User: What surface does this nanobody cover on its target, a hemerythrin HHE cation binding domain-containing protein from Sediminibacterium?

Target: MKRHIALQPLSREHHSGLLLAQLLRNDMPNYKGMPADTAGKIVYAKAYFQQTLLSHFEKEERIYEQCSGLTKELDTLLTEILAEHEALKQVFTQLDSVTTREDQLNEIGILLNDHIRKEEKQLFPMLEQYCDEALFEKFRLLL

Starting nanobody: EVQLVESGGGLVQAGGSLRLSCVASGIIISNGFLAWYRQPPGNERDWVATILSVWQAYADSVKGRFTVSRDNAKNTLYLQMNSLEPEDTATYYCWDHRSKIWGQGTLVTVSS

Predicted complex (target, then binder):
Amino acid sequence: MKRHIALQPLSREHHSGLLLAQLLRNDMPNYKGMPADTAGKIVYAKAYFQQTLLSHFEKEERIYEQCSGLTKELDTLLTEILAEHEALKQVFTQLDSVTTREDQLNEIGILLNDHIRKEEKQLFPMLEQYCDEALFEKFRLLL
Amino acid sequence: EVQLVESGGGLVQAGGSLRLSCVASGIIISNGFLAWYRQPPGNERDWVATILSVWQAYADSVKGRFTVSRDNAKNTLYLQMNSLEPEDTATYYCWDHRSKIWGQGTLVTVSS
């Protein structure tokens, strides 16, 4: 099934988010041209957070607010997703190139990866199941 | 089977303290991705705090007053609640993100 056109911009941003998550994990190979050391990874992660990820969360939160109350199953998943947004915002804000350890960075990578995959594999299919086209048109305007 | 069992709720005066426990079985807390939520009477569940292996995060309404922690030997998650206010009255639940299991909840009542 193809992703609904109203959600495609968010799914494209998820691709770069997964690449960041891979960079931050300690069980993945470093890609050529990407920082190899913890301090470099932190500088990159902080820049990505400010320039892309924070705005991405804000866009998602705007459309998720429109979905509140459609079904109990969806509301439960949105509660989880929104709590993950708050946790991720707090941990990214706390990144410090002097004090943040490699294991702390790895945990952010895992959290971000699992969050994005939950959105792509669980949340977005539910939105496509329960939201009508009028609601998807509102999403397009809010993004 | 994953089970989460909360305890430690009760009646407490405003300004008081209470420590909630969430005993886990079927998962290992030390690498857990767990959270505390609360449901005030007649309202939806609100996020309170999340604990990861090496990070913690808190809702703005509880920052500085509540602390999550865990005891890996007892496989138990804690919520230390200080400076309690009547608005903290709720049923408190622990939640495991990976298994998607809720506990049954423990009631906290804060009287003025």
């Amino acid at each position: 099934m193809k992703r609904h056109i109203a959600l495609q911009p968010l799914s494209r941003e998820h691709h770069s988010g997964l690449l960041l998550a891979q960079l931050l994990r300690n069980d993945m190979p470093n890609y050529k041209g990407m920082p190899a050391d913890t301090a470099g990874k932190i500088v990159y992660a902080k820049a990505y957070f400010q320039q892309t990820l924070l705005s991405h969360f804000e866009k998602e939160e705007r459309i998720y607010e429109q979905c509140s109350g459609l079904t109990k199953e969806l509301d439960t998943l949105l509660t989880e997703i929104l709590a993950e947004h708050e946790a991720l915002k707090q941990v990214f804000t706390q990144l410090d190139s002097v004090t943040t350890r490699e294991d702390q960075l790895n945990e952010i990578g895992i959290l971000l990866n699992d969050h994005i995959r939950k959105e792509e594999k669980q949340l977005f299919p539910m939105l496509e199941q329960y939201c009508d086209e009028a609601l998807f048109e509102k999403f397009r305007l809010l993004l | 089977e994953v089970q989460l069992v909360e305890s430690g709720g009760g009646l407490v005066q405003a300004g008081g303290s209470l420590r909630l426990s969430c005993v886990a079985s079927g998962i290992i807390i030390s690498n857990g991705f767990l959270a505390w939520y609360r449901q005030p009477p007649g309202n939806e569940r609100d996020w309170v705090a999340t604990i990861l292996s090496v990070w913690q995060a808190y809702a703005d309404s509880v920052k500085g007053r509540f602390t999550v922690s865990r005891d890996n030997a007892k496989n138990t998650l804690y919520l230390q609640m200080n400076s309690l206010e009547p608005e903290d009255t709720a049923t408190y639940y622990c939640w495991d993100h990976r298994s998607k299991i809720w506990g049954q909840g423990t009631l906290v009542t804060v009287s003025s």

Reply: It covers a helical face where the target's nonpolar A83, A87, V91, I108 and L111 lie among glutamines and the acidic E80, E84, E86 and E107. All three binder CDR loops take part, along with framework residues Y37 and W47. Numbering is sequential along each chain. Every structure and binding verdict here is computed, not measured.

User: Rate W to F at binder position 55 as positive, negative, or null for affinity.

Reply: Negative, by prediction. In CDR2, W55 lies against target V91, Q94, Q104, E107 and I108 and hydrogen bonds to the Q104 backbone. Phenylalanine is smaller and cannot donate that bond, which may matter here, but the design has no reliable pose to inspect. The starting sequence remains the parent, meaning the best design so far.

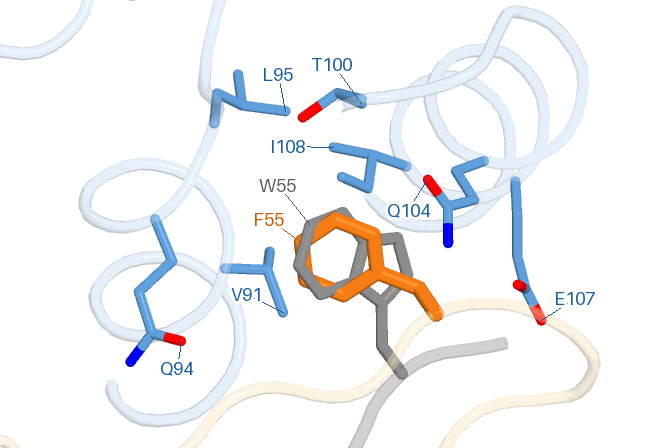
W to F at 55, with the old side chain gray, the new one orange, and target residues including V91, Q104 and I108 blue. In every panel, a dashed line is a polar contact in that particular model; the description keeps to bonds found in a majority of the models.

User: Would K to Y at position 100 help or hurt the interaction?

Reply: Hurt, the prediction says. K100 in CDR3 forms a salt bridge with target E80, though it also sits near the positive target K118. Tyrosine gives up the charge, a plausible cost, but its placement is uncertain.

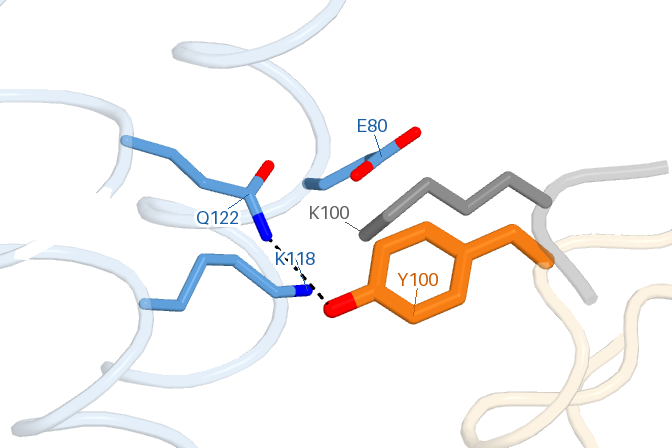
K to Y at 100, beside target E80, K118 and Q122.

User: Give me a call on F to Y at position 33 with Y to S at position 58: keep, cut, or indifferent?

Reply: Indifferent; predicted binding is flat, so the parent stays. Either ring at 33 in CDR1 rests on target L111. Position 58 in CDR2 bonds to target Q90 through its backbone, which may be why serine can stand in.

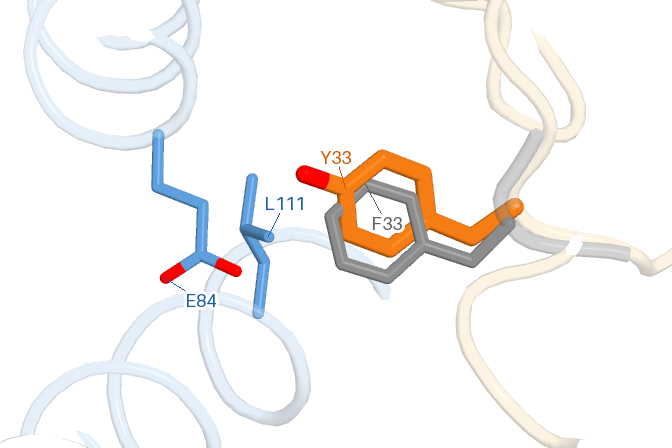
F to Y at 33, beside target E84 and L111.

User: How does A to N at position 57 with H to S at position 97 compare with the parent?

Reply: It falls short in predicted affinity. A57 in CDR2 sits against target A87 and Q90, while H97 in CDR3 touches and hydrogen bonds to target E84. With two substitutions and no dependable pose, neither can be singled out.

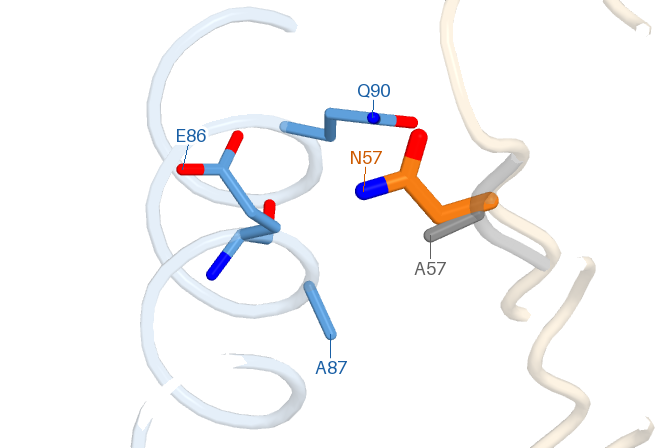
A to N at 57, laid onto the parent's pose near target E86, A87 and Q90.

User: If H to N at position 97 were adopted, would it be worth keeping?

Reply: Yes, modelled binding improves, and this becomes the parent. The binder trades histidine's contacts with target E84 for a hydrogen bond to target K118. A neutral amide is a good acceptor for lysine, which may suit this polar edge.

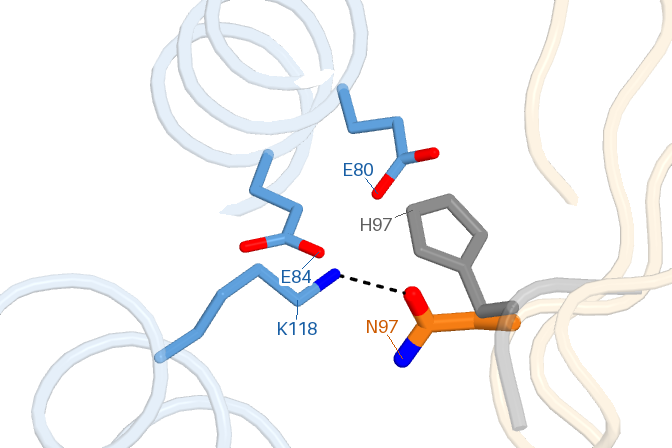
H to N at 97, among target E80, E84 and K118.

User: How would you rate L to K at position 52 with N to K at position 97?

Reply: Strongly negative for predicted affinity. L52 in CDR2 leans on target E107 and L111, and binder N97 bonds to target K118. The lysines might bury one charge and set another beside K118, but no trustworthy pose confirms either idea.

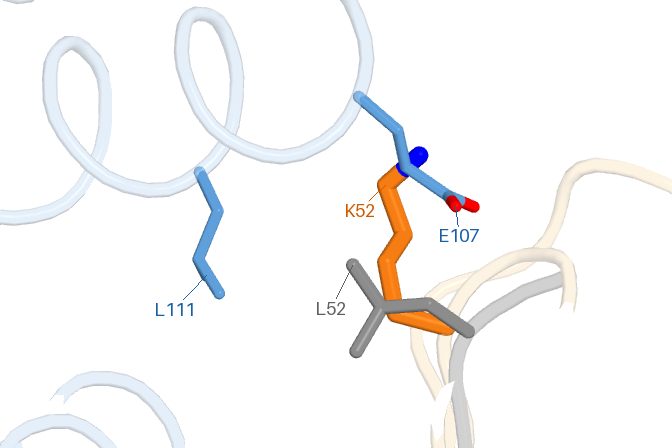
L to K at 52, laid onto the parent's pose near target E107 and L111.

User: Would L to R at position 52 alone help or hurt?

Reply: Hurt, and badly, by prediction. Target E107 might look like a partner for arginine, yet no convincing binding arrangement emerges. The likely reading is that leucine provides close nonpolar packing that a long, charged side chain cannot.

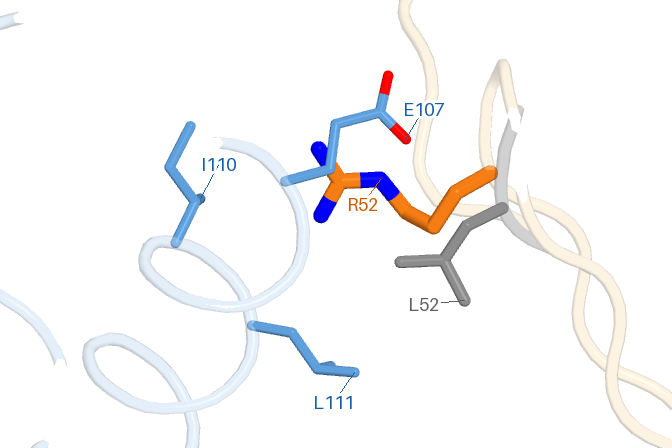
L to R at 52, beside target E107, I110 and L111.

User: Keep, cut, or indifferent on V to E at position 54?

Reply: Keep; predicted binding improves greatly, making this the parent. Valine at this CDR2 position only rests against target Q104. Glutamate hydrogen bonds to it and forms a salt bridge with R101 in a target loop, probably the main benefit.

Other contacts shift too: binder N31, F33 and L52 gain packing with target E107, A87 and I108, respectively. Binder S53 loses its hydrogen bonds to E107, and binder Y37 leaves target A83.

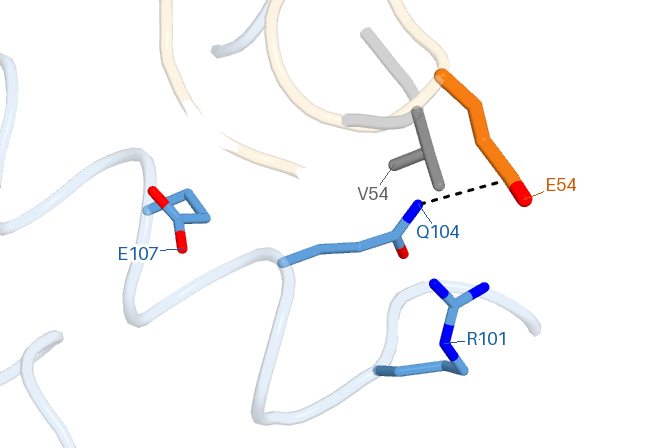
V to E at 54, beside target R101, Q104 and E107.

User: On this parent, how does W to F at position 55 compare?

Reply: It falls far short in computed affinity. Phenylalanine retains target V91, Q94, Q104 and I108 but misses target T100. Binder S53 loses a hydrogen bond to Q104, and binder K100 loses the salt bridge it now makes with target D114. New contacts, including a backbone bond from binder Q56 to target Q94, apparently do not compensate in this setting.

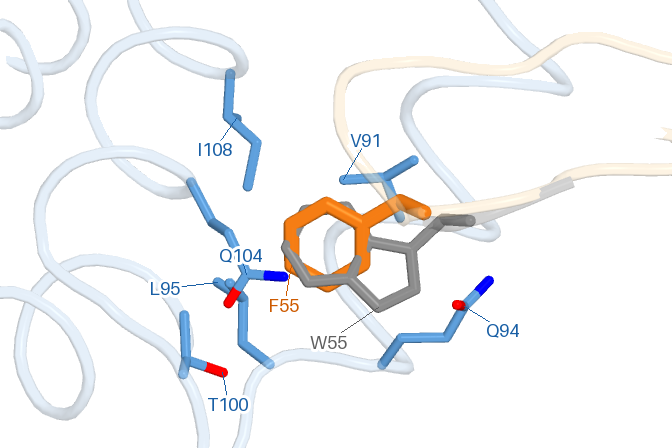
W to F at 55, among target V91, Q94, T100, Q104 and I108.

User: Would L to I at position 52 be worth keeping?

Reply: No, predicted binding declines. Leucine in this parent meets target E107 and I108, whereas isoleucine meets L111. Binder N31 and F33 lose their recently gained contacts, although binder Y37, A57 and Y58 pick up others. Isoleucine branches closer to the backbone, so shape seems to matter as well as hydrophobicity.

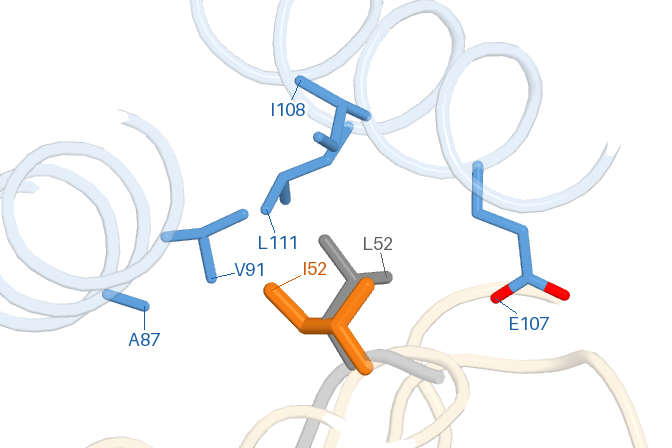
L to I at 52, near target E107, I108 and L111.

User: Rate F to Y at position 33, this time by itself.

Reply: Positive, by prediction, and it joins the parent. Both rings contact target E84, A87 and L111, and binder A57 gains contact with target E86. The hydroxyl shows no hydrogen bond to the target, so the contacts do not clearly explain the gain.

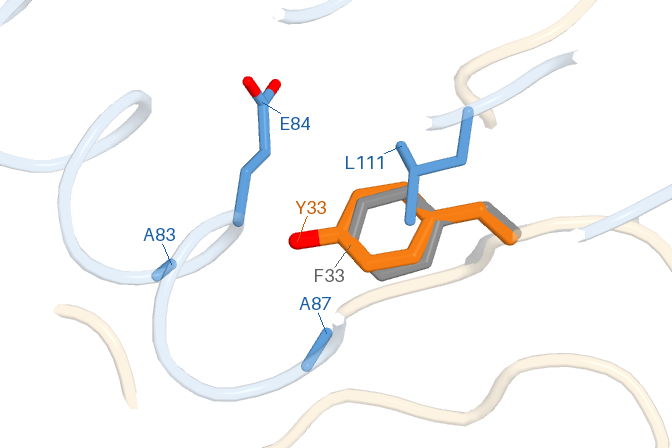
F to Y at 33, near target E84, A87 and L111.

User: Does E to D at position 54 help or hurt?

Reply: Neither, really; expected binding is about level, and the parent keeps E54. The shorter aspartate only grazes target R101 and Q104, and binder A57 leaves target E86. Losing the salt bridge costs surprisingly little, so perhaps a negative charge near R101 is enough.

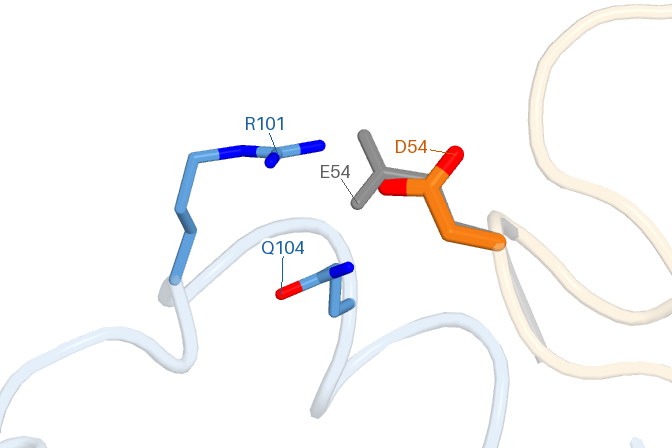
E to D at 54, beside target R101 and Q104.

User: What is your call on N to H at position 31 with Y to M at position 33?

Reply: Cut; modelled binding worsens sharply. In CDR1, histidine scarcely reaches target E107, where asparagine packs, and methionine holds target L111 but gives up E84 and A87. Among other shifts, binder N97 loses its hydrogen bond to target D114, its partner in this parent. Losing the broad ring may hurt, but neither substitution is isolated.

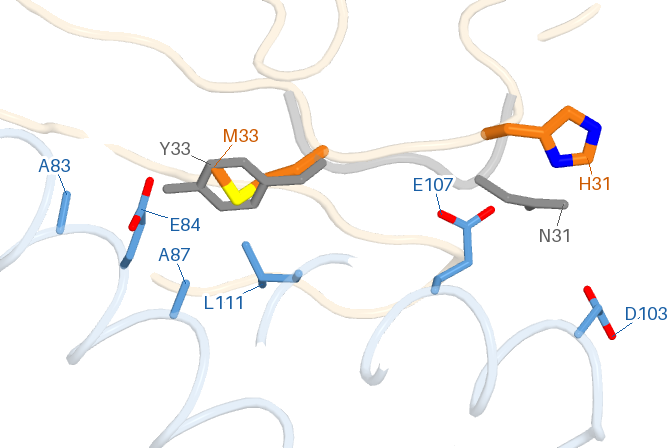
N to H at 31 and Y to M at 33, near target E84, A87, E107 and L111.

User: How does Y to L at position 33 with N to F at position 97 measure up to the parent?

Reply: It is predicted to bind far less well. The design removes both the ring lying across target E84, A87 and L111 and the amide bonded to target D114. Either loss could matter, and the modelled pose is too uncertain to tell.

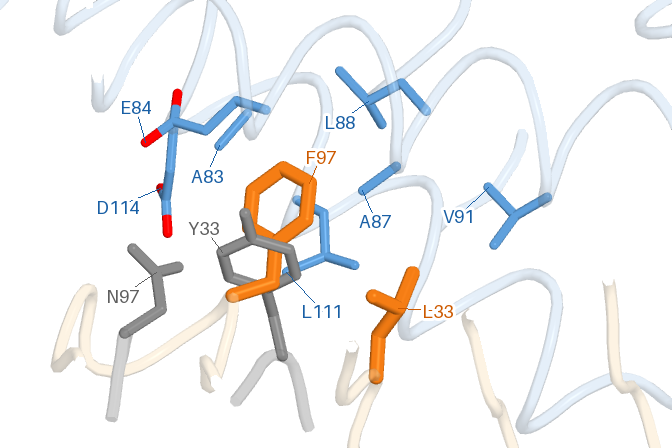
Y to L at 33 and N to F at 97, near target E84, A87, L111 and D114.

User: If A to L at position 57 were adopted, would it earn its place?

Reply: No, computed binding drops steeply. Alanine touches target E86, while leucine reaches A87, Q90 and V91. Binder Y58 and W95 gain contacts too, but binder Y33, L52 and E44 lose target E84, I108 and K72, respectively. The extra bulk may nudge the nanobody out of a better overall fit.

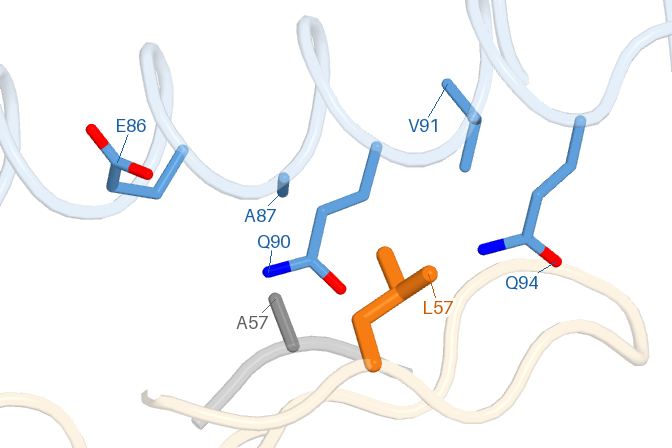
A to L at 57, near target E86, A87, Q90 and V91.

User: Rate W to F at position 55 with K to R at position 100: positive, negative, or null?

Reply: Positive for predicted affinity, so both carry forward. Phenylalanine exchanges target T100 for L95 while holding V91, Q94, Q104 and I108. Arginine pairs with target E80 where lysine pairs with D114, although it lies near the like-charged target K118.

Binder T50 gains packing with target A87, and binder E54 and Q56 gain hydrogen bonds to target Q104 and Q94, while binder E44, S53 and A57 each lose a contact. Since F55 alone is unfavorable in earlier parents, its effect may depend on its surroundings. Arginine is never tested alone, so the credit belongs to the pair.

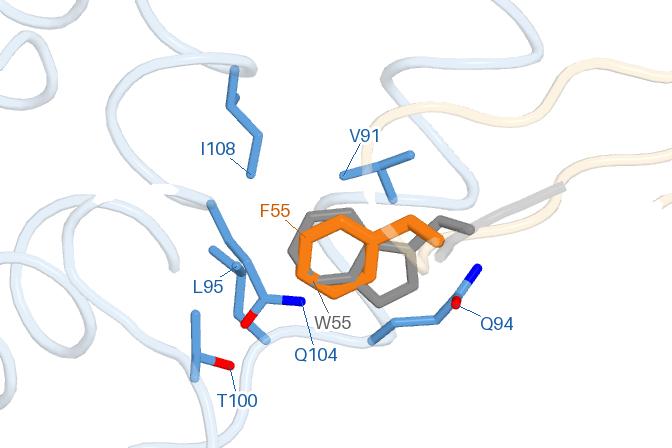
W to F at 55, among target V91, Q94, L95, T100, Q104 and I108.

User: Which design is best overall?

Reply: That last one, predicted to bind far better than the start. It carries F to Y at 33, V to E at 54, W to F at 55, H to N at 97 and K to R at 100.

Final nanobody: EVQLVESGGGLVQAGGSLRLSCVASGIIISNGYLAWYRQPPGNERDWVATILSEFQAYADSVKGRFTVSRDNAKNTLYLQMNSLEPEDTATYYCWDNRSRIWGQGTLVTVSS

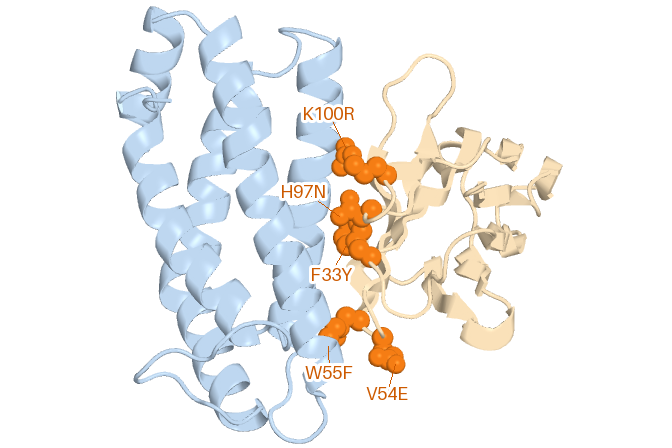
The whole final complex, with the target pale blue, the binder pale orange, and side chains that differ from the start as orange spheres.

User: What does this target want from a binder?

Reply: The predictions favor well-fitted packing across the helices. That means an aromatic ring at binder 55 over target V91 and I108, leucine at 52 against target E107 and I108, tyrosine at 33 over target E84 and L111, and a small alanine at 57. At 55, phenylalanine comes out ahead only in the design that also has R100; otherwise tryptophan is preferred. Binder Y37 and W47 add framework packing, and position 58 contributes through its backbone.

Around that center, they favor an acidic side chain at binder 54 near target R101, a small neutral amide at 97, and a positive charge at 100 within reach of target E80 or D114. They disfavor positive charge or isoleucine's branching at 52, bulk at 57 and tyrosine at 100. Losing the ring at 33 also looks costly, though that evidence comes only from paired substitutions.